# Designing a Minibinder Against a DUF3231 Family Protein

## What is the target, and where does the binder sit?

The target is a DUF3231 family protein from Bacillota; the sequence shown may be only one domain of it. The binder is a minibinder of 77 residues with three helices.

Target sequence: MNIYEVIHDVFEPFLDGEKRPLNIMEATNLWFFLAISETTMRNEEIAHNLAQNQELKQKLWDVKVSVHQPIAKEIQDFLLAEKVPLPKGTPPRPFGDFPLIPDGAKLNDEEIANLMSFNLLLGINYATRGLTESIRADVGLIFFKIIVRKTIFGATVKKLMDERGWLHAPPIYKS

Starting binder sequence: MSEEEKEKEKLFDSLFAAVVATYFAVVKNPDSGDDDDSRGFFYDVLYDELEGLRDEFGLSDDDVEDLAEFIYNLLFN

The two are predicted to dock like this:
Amino acid sequence: MNIYEVIHDVFEPFLDGEKRPLNIMEATNLWFFLAISETTMRNEEIAHNLAQNQELKQKLWDVKVSVHQPIAKEIQDFLLAEKVPLPKGTPPRPFGDFPLIPDGAKLNDEEIANLMSFNLLLGINYATRGLTESIRADVGLIFFKIIVRKTIFGATVKKLMDERGWLHAPPIYKS
Amino acid sequence: MSEEEKEKEKLFDSLFAAVVATYFAVVKNPDSGDDDDSRGFFYDVLYDELEGLRDEFGLSDDDVEDLAEFIYNLLFN
Repeated sequence: MNIYEVIHDVFEPFLDGEKRPLNIMEATNLWFFLAISETTMRNEEIAHNLAQNQELKQKLWDVKVSVHQPIAKEIQDFLLAEKVPLPKGTPPRPFGDFPLIPDGAKLNDEEIANLMSFNLLLGINYATRGLTESIRADVGLIFFKIIVRKTIFGATVKKLMDERGWLHAPPIYKS
Repeated sequence: MSEEEKEKEKLFDSLFAAVVATYFAVVKNPDSGDDDDSRGFFYDVLYDELEGLRDEFGLSDDDVEDLAEFIYNLLFN
């Protein structure tokens, strides 16, 4: 068995996809997801400047460089190959000096962690819409991969938040 | 459907099942630490799940490694 040939044949519908043009929903969902991912990365850079807990700073760095950047790159390449114009991006923010930031512009680590967790939730939900509205298998795979990647990363964020007492757990149900 | 096509579909179903099993194992055992460690754990569990397919599909050691690398890179890169 030529495993490389078998892998390609098995996954061909999801990698090369159908030859049909993107429909307006597929293009819109991809375009909008890329635009939101760019904004999210800028916010992660700001949050990284504000976070004081080193594990949280690492999570913010990881979610940007290991989750959002690869996702954004894949969607960008896909849209360019499909001749869809890209949304405007903004340059990364420089590293900041925490003592120079005014107190009223600071968020504490608990607030930052909960905002990151909520943003992951929103991204997962939007990717679910992208998946369910896709007709082309290659578009569906893009959104499926986003859901998988973000749910895995999100579990690690929730673990950290639980360990640090940052989780806003709802009240337990009294039996 | 040809015998070759049936075998490829059976392989796809088994790979999909392995990925699902890996996903739930990882999500149920999250690591709060470095993302590299979390992704490494995913790879290790995936490899073990694919090892379970070895006899059914006549996979060599190299085949299992190639499958694991392909699936890992598909999901994370």

The site lies almost entirely on target helices. Its middle is greasy, with Ile3, Ile7, Val10, Phe11, Phe144, Val148, Ile152 and Phe153. Charged residues are scattered around it: Asp9, Asp62 and Glu163 are negative, while Lys59, Lys145, Arg149 and Lys159 are positive.

In the starting design, binder helix 1 lays Leu11, Phe12, Leu15, Tyr23 and Val27 along the greasy surface, and helix 3 adds Leu67, Phe70 and Leu74. The loop between helices 1 and 2, with Ser32 and Gly33, meets the target's Lys59, Lys159 and Glu163. Helix 2 brings Asp35, Arg39 and Phe42.

All structures and outcomes here are computed, not measured, so every effect on binding is a model's prediction. Each mutant is compared with the working design, which changes only when a mutant is predicted to bind better.

## Asp35→Glu

What happens when an acid gets one carbon longer? Binder Asp35, on helix 2, touches target Asp62 and Phe153, makes a backbone hydrogen bond to Asp62 and forms a salt bridge with Arg149. This replacement keeps the negative charge.

Result: Predicted binding is essentially unchanged, and the working design stays as it was. Glu35 keeps the salt bridge with Arg149 and also reaches Ser66, but the backbone hydrogen bond to Asp62 is gone. The likely reason is that the charge is the same, with its attraction to Arg149 and its repulsion from Asp62.

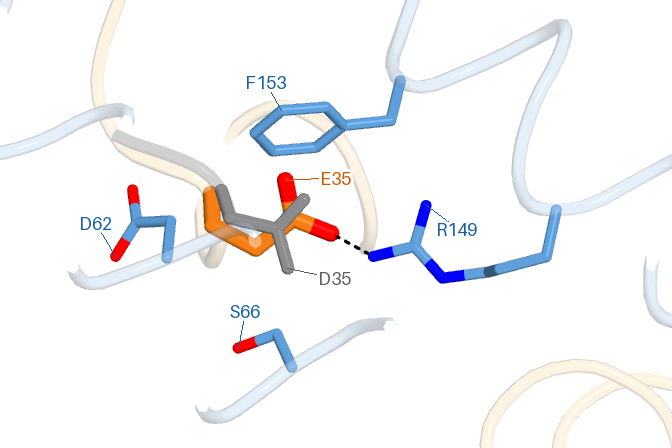
Close-up of Asp35→Glu, old side chain gray and new one orange, with target Asp62, Ser66, Arg149 and Phe153 in blue. These views use one predicted model apiece and draw its polar contacts as dashes; the text goes by what most predictions agree on, which may be fewer bonds.

## Asp31→Leu + Leu74→Arg

Can a loop acid turn greasy while a greasy helix residue turns positive? Binder Asp31, in the loop, only grazes target Lys59 and Thr156. Leu74, on helix 3, rests against Phe11, and its backbone hydrogen-bonds to Lys145.

Result: A large predicted loss, so neither replacement is kept. The model places neither new side chain reliably, so new contacts can't be read. Arg74 is the likelier problem, since it would put a positive charge beside greasy Phe11 and near positive Lys145, but the two changes are not separated here.

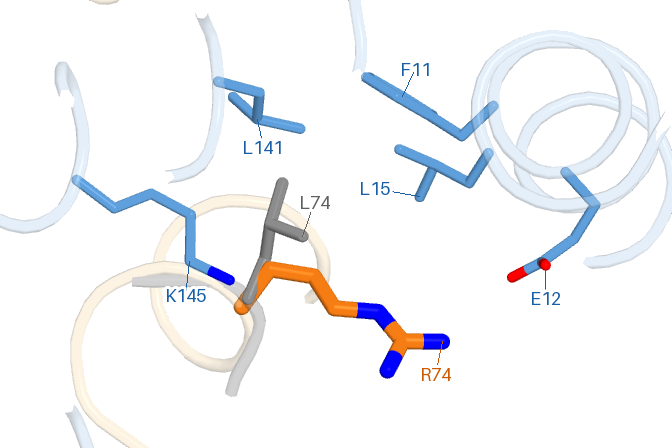
Close-up of Leu74→Arg, with target Phe11, Glu12, Leu15, Leu141 and Lys145.

## Ser32→Met

Would a long, greasy side chain serve the loop better than a small polar one? Binder Ser32 touches target Lys159 and Leu160 and hydrogen-bonds to Glu163.

Result: Predicted affinity falls, and Ser32 stays. Met32 finds no lasting contact with the target. Nearby, Gly33 loses its backbone hydrogen bond to Lys59, while the backbone of Asp36 gains one to the same lysine. A plausible reason is that methionine's side chain cannot replace serine's hydrogen bond to Glu163.

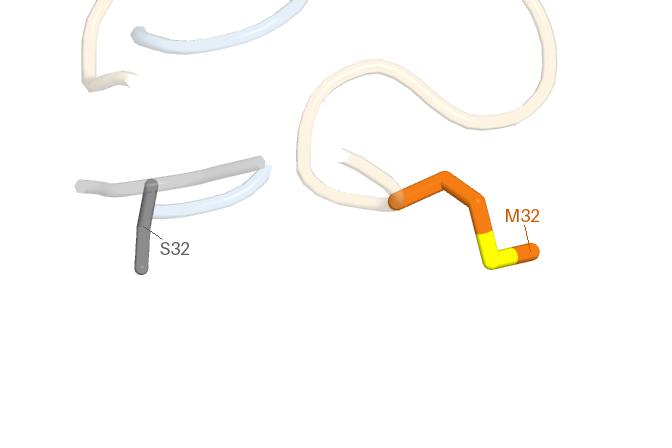
Close-up of Ser32→Met, with the old binder laid onto the new pose; no target residue is close enough to be drawn.

## Leu11→Val + Asp35→Glu

What if the longer acid at position 35 comes with a trimmed residue on helix 1? Binder Leu11 packs against target Val6. Asp35 has the contacts described earlier, with Asp62, Phe153 and Arg149.

Result: Predicted binding is reduced, and the working design keeps Leu11 and Asp35. Val11 hardly reaches Val6. Glu35 touches Asp62, Ser66 and Phe153, but without the salt bridge to Arg149. Elsewhere on helix 1, Lys8 loses its salt bridge with Asp9, and Leu15 its contact with Phe11. Because Asp35→Glu alone changes little, suspicion falls on the smaller valine, which probably fills less of the greasy surface.

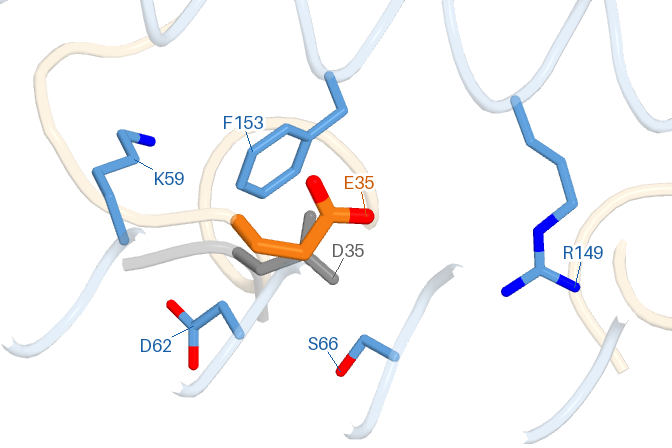
Close-up of Asp35→Glu in this double mutant, with target Lys59, Asp62, Ser66, Arg149 and Phe153.

## Asp63→Glu

Does the same small lengthening matter on helix 3? Binder Asp63 rests against target Ile3.

Result: Predicted affinity barely moves, and Asp63 remains. Glu63 still touches Ile3, while on helix 1 a contact with Phe11 passes from Leu15 to Phe12. The result fits a replacement that preserves both the charge and the main contact.

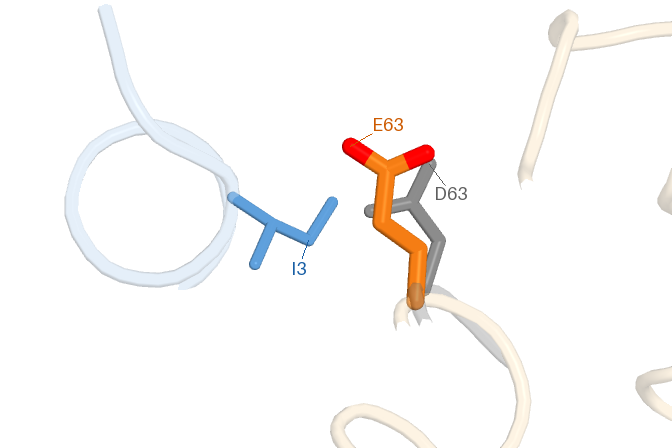
Close-up of Asp63→Glu, with target Ile3.

## Ser32→Leu

If methionine is one greasy choice for the loop, how does the more compact leucine do? Binder Ser32 still touches target Lys159 and Leu160 and hydrogen-bonds to Glu163.

Result: Again a predicted loss, and serine stays. Leu32 settles against nothing on the target. The backbone hydrogen bonds from Gly33 to Lys59 and from Asp35 to Asp62 disappear, although helix 3 gains some contacts. As with methionine, the likely cost is a polar side chain that could hydrogen-bond to Glu163.

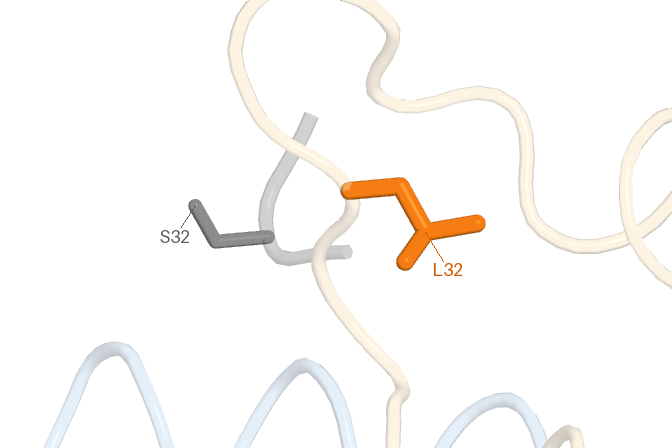
Close-up of Ser32→Leu, with the old binder laid onto the new pose; no target residue is close enough to be drawn.

## Val26→Met

Is there room for a longer side chain near the end of helix 1? Binder Val26 makes only slight contact with target Ile152.

Result: Predicted binding is reduced, so Val26 is retained. Met26 has no reliable modelled position, which leaves its contacts unknown. Perhaps the longer side chain fits poorly where the compact valine sits, but the contacts cannot confirm it.

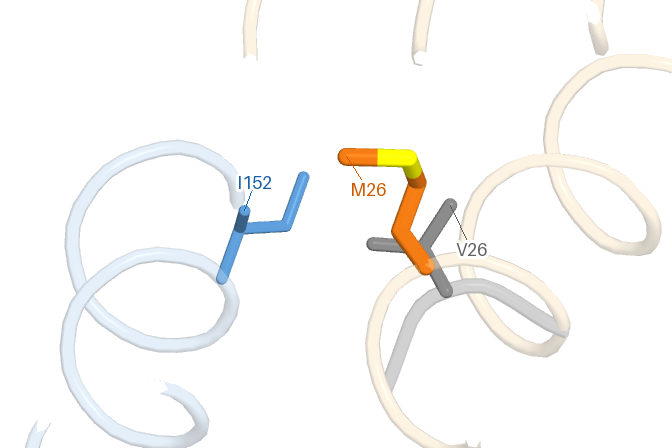
Close-up of Val26→Met, with target Ile152.

## Phe42→Leu

Does helix 2 need an aromatic ring, or will any greasy residue do? Binder Phe42 packs against target Ile152.

Result: Predicted affinity drops sharply, and Phe42 stays. The model gives no dependable position for Leu42. Leucine is still greasy but smaller and without a ring, so the likely loss is the broad surface that phenylalanine offers Ile152.

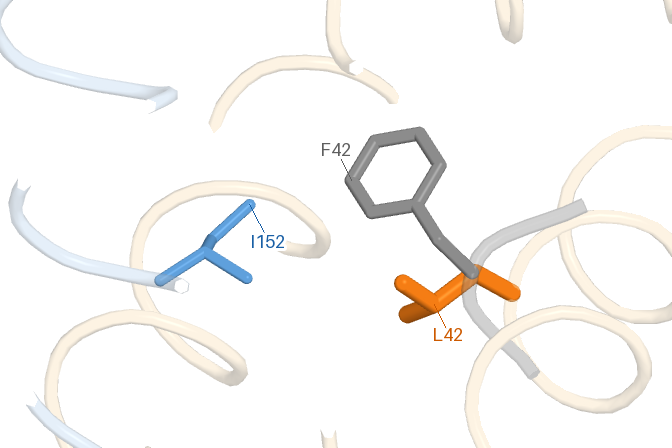
Close-up of Phe42→Leu, with the variant laid onto the earlier design's pose and target Ile152 drawn.

## Asp35→Ile

What if position 35 gives up its charge altogether? Binder Asp35 has a salt bridge with target Arg149 to lose, but it also sits beside negative Asp62 and greasy Phe153.

Result: Predicted binding is improved, and Ile35 joins the working design. Ile35 touches Asp62, Ser66 and Phe153 and keeps the backbone hydrogen bond to Asp62, though the salt bridge is gone. Nearby, the side chain of Arg39 now hydrogen-bonds to the backbone of Ser66. The probable reason is that a greasy side chain suits Phe153 and removes a negative charge from beside Asp62.

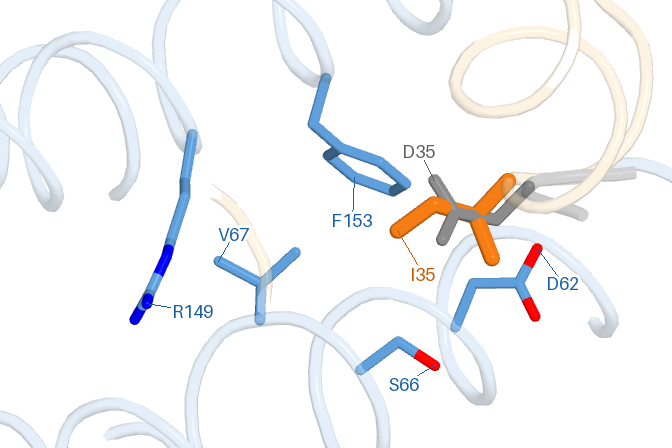
Close-up of Asp35→Ile, with target Asp62, Ser66, Val67, Arg149 and Phe153.

## Tyr23→Asn + Arg39→Tyr

Can an aromatic residue leave helix 1 while another arrives on helix 2? Binder Tyr23 packs on target Val148, Thr151 and Ile152 and hydrogen-bonds to Thr151. Arg39 touches Ser66 and hydrogen-bonds to its backbone.

Result: A large predicted gain, and both replacements are carried forward. Asn23 keeps Val148 and the hydrogen bond to Thr151 but gives up Ile152. Tyr39 keeps the hydrogen bond to the backbone of Ser66 and adds one to Arg149. On helix 1, Phe16 and Val19 now meet Phe144. One likely contribution is that neutral tyrosine can bond to Arg149 without bringing a second positive charge, but the gain cannot be divided between the two.

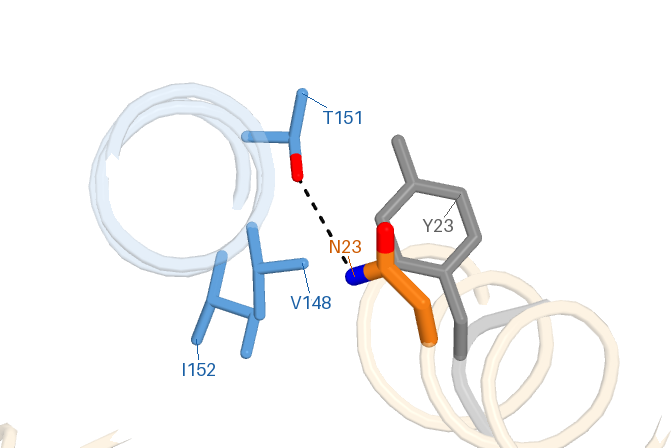
Close-up of Tyr23→Asn, with target Val148, Thr151 and Ile152.

## Leu75→Val

How much does a slightly smaller greasy residue matter near the end of helix 3? Binder Leu75 packs against target Phe144.

Result: Predicted binding is about the same, so the working design keeps Leu75. Val75 turns up against Val148 instead, while neighbouring Phe76 loses contacts with Val148 and Ile152. Both side chains are greasy and find a greasy partner, which may be why little changes.

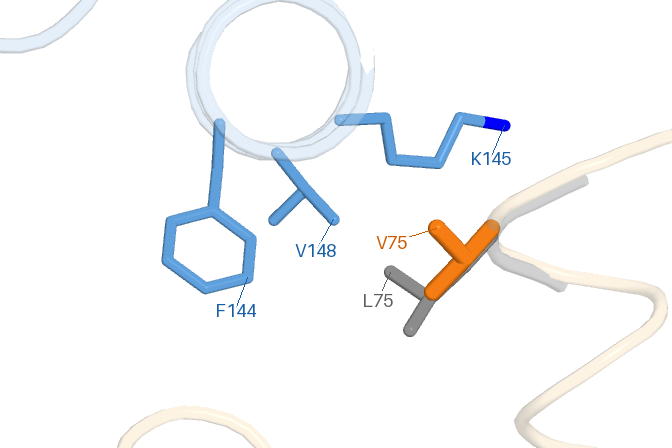
Close-up of Leu75→Val, with target Phe144, Lys145 and Val148.

## Leu15→Glu + Asp31→Asn

What does a negative charge do in the middle of helix 1, paired with the loss of one in the loop? Binder Leu15 packs on target Phe11, while Asp31 only skims Lys59, Thr156 and Lys159.

Result: Predicted affinity decreases severely, and neither replacement is retained. Neither new side chain has a trustworthy modelled position. Placing a charged glutamate against greasy Phe11 is the more obvious fault, though this mutant cannot exclude a cost from Asn31.

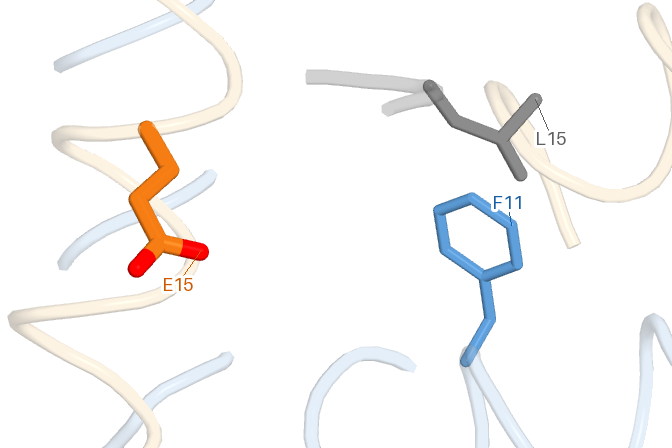
Close-up of Leu15→Glu, with the variant laid onto the earlier design's pose and target Phe11 drawn.

## Ile35→Leu + Asp66→Glu

Does the shape of the greasy residue at 35 matter, and can the acid at 66 be longer? Binder Ile35 packs on target Asp62 and Phe153. Asp66, on helix 3, touches Ile3 and hydrogen-bonds to Tyr4.

Result: No real change in predicted binding, so Ile35 and Asp66 both stay. Leu35 touches the same residues as Ile35. Glu66 keeps Ile3 but loses the hydrogen bond to Tyr4, and Tyr39 loses its bond to the backbone of Ser66. Each replacement preserves the general character of its side chain, which fits the flat result, although opposing effects could be hidden in the pair.

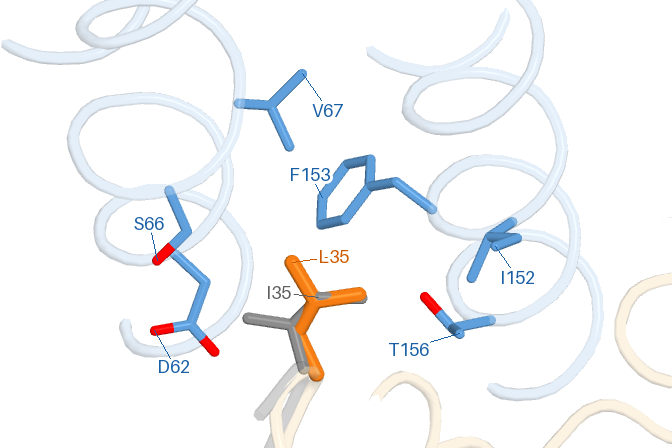
Close-up of Ile35→Leu, with target Asp62, Ser66, Val67, Ile152, Phe153 and Thr156.

## Val19→Ala

Can helix 1 afford a smaller side chain facing an aromatic ring? Binder Val19 packs against target Phe144.

Result: Predicted binding is reduced, and valine stays. Ala19 makes no lasting contact. Val20 picks up Phe144, but Phe42 loses its contact with Val148. Alanine is probably too small to cover the surface that valine covers.

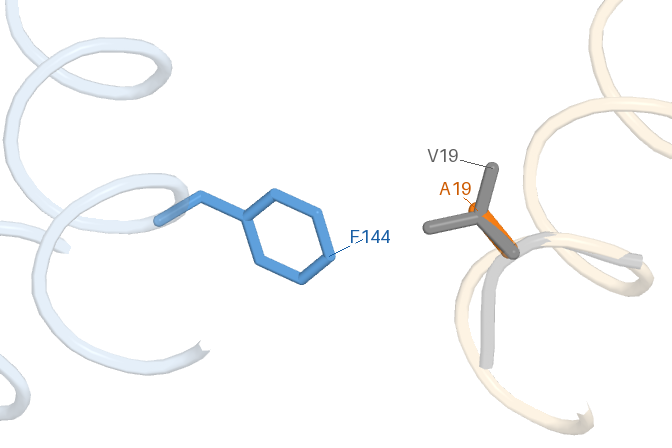
Close-up of Val19→Ala, with target Phe144.

## Asp66→Ile

What if the acid at 66 becomes greasy instead of longer? Binder Asp66 touches target Ile3 and hydrogen-bonds to Tyr4.

Result: Predicted affinity rises, and Ile66 enters the working design. It packs on both Ile3 and Tyr4, giving up the hydrogen bond. Isoleucine probably suits this greasy pair better than a charged side chain does.

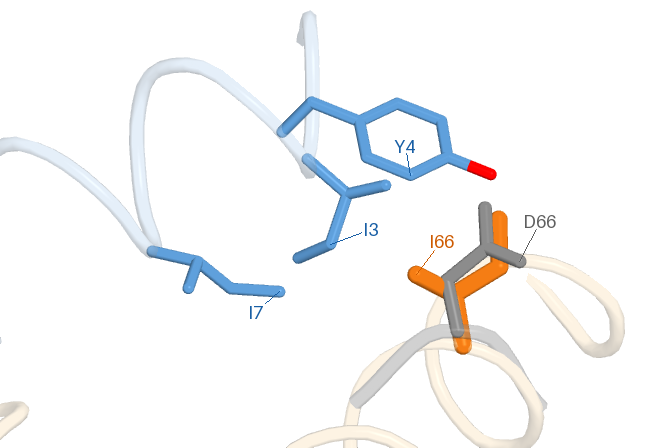
Close-up of Asp66→Ile, with target Ile3, Tyr4 and Ile7.

## Val26→Met, on the updated design

Does methionine fare differently now that its surroundings have changed? Binder Val26 now packs properly on target Ile152.

Result: Predicted affinity falls here too, and Val26 stays. This time Met26 is placed, and it keeps Ile152. Phe12 gains Phe11 and Leu67 gains Ile3, while Leu11 loses Val10 and Val27 loses Ile152. These mixed contacts do not settle the cause; methionine's extra length remains a reasonable suspect.

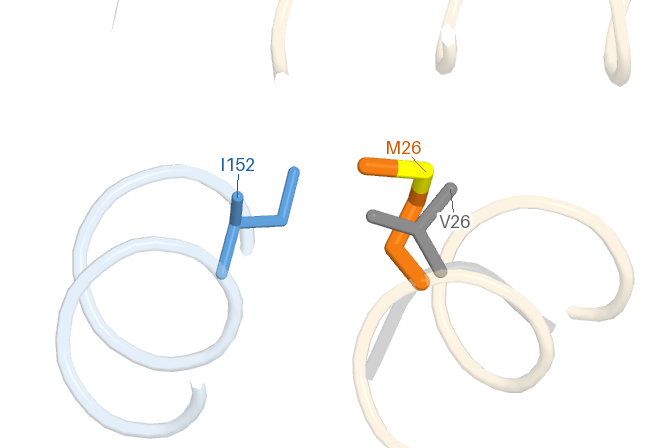
Close-up of Val26→Met in the updated design, with target Ile152.

## Which design comes out best?

The best design overall is the last working design, which carries Tyr23→Asn, Asp35→Ile, Arg39→Tyr and Asp66→Ile. Its predicted binding is far better than that of the starting design.

Final binder sequence: MSEEEKEKEKLFDSLFAAVVATNFAVVKNPDSGDIDDSYGFFYDVLYDELEGLRDEFGLSDDDVEILAEFIYNLLFN

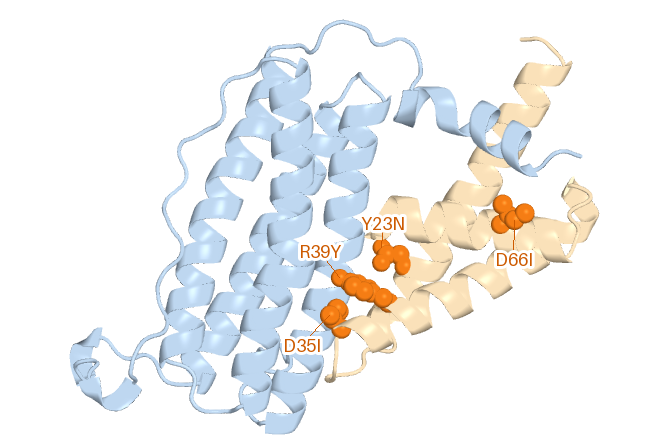
The whole final complex, target pale blue and binder pale orange, with the side chains that differ from the start as orange spheres.

## What does this target want from a binder?

The predictions favor a greasy face on helix 1. Leu11 and Leu15 meet target Val10 and Phe11, Val19 meets Phe144, and Val26 meets Ile152. Trimming Val19 or lengthening Val26 is predicted to cost binding, and trimming Leu11 probably does too. A charge at 15 looks unwise, as it does at Leu74 on helix 3, though both were tested only alongside a change at Asp31.

On helix 2, position 35 favors a greasy side chain over an acid beside Asp62 and Phe153, and Phe42 should keep its aromatic ring against Ile152. Asn23 and Tyr39 work well together, with hydrogen bonds to Thr151 and the backbone of Ser66, but their separate worth is unknown.

On helix 3, position 66 favors isoleucine against Ile3 and Tyr4, while Asp63 and Leu75 tolerate close relatives. In the loop, Ser32 should stay small and polar near Lys159 and Glu163, since both greasy substitutes are predicted to weaken binding. The broad lesson is to match greasy with greasy, keep polar groups where they have a partner, and avoid adding bulk or charge where the surface offers neither room nor a partner.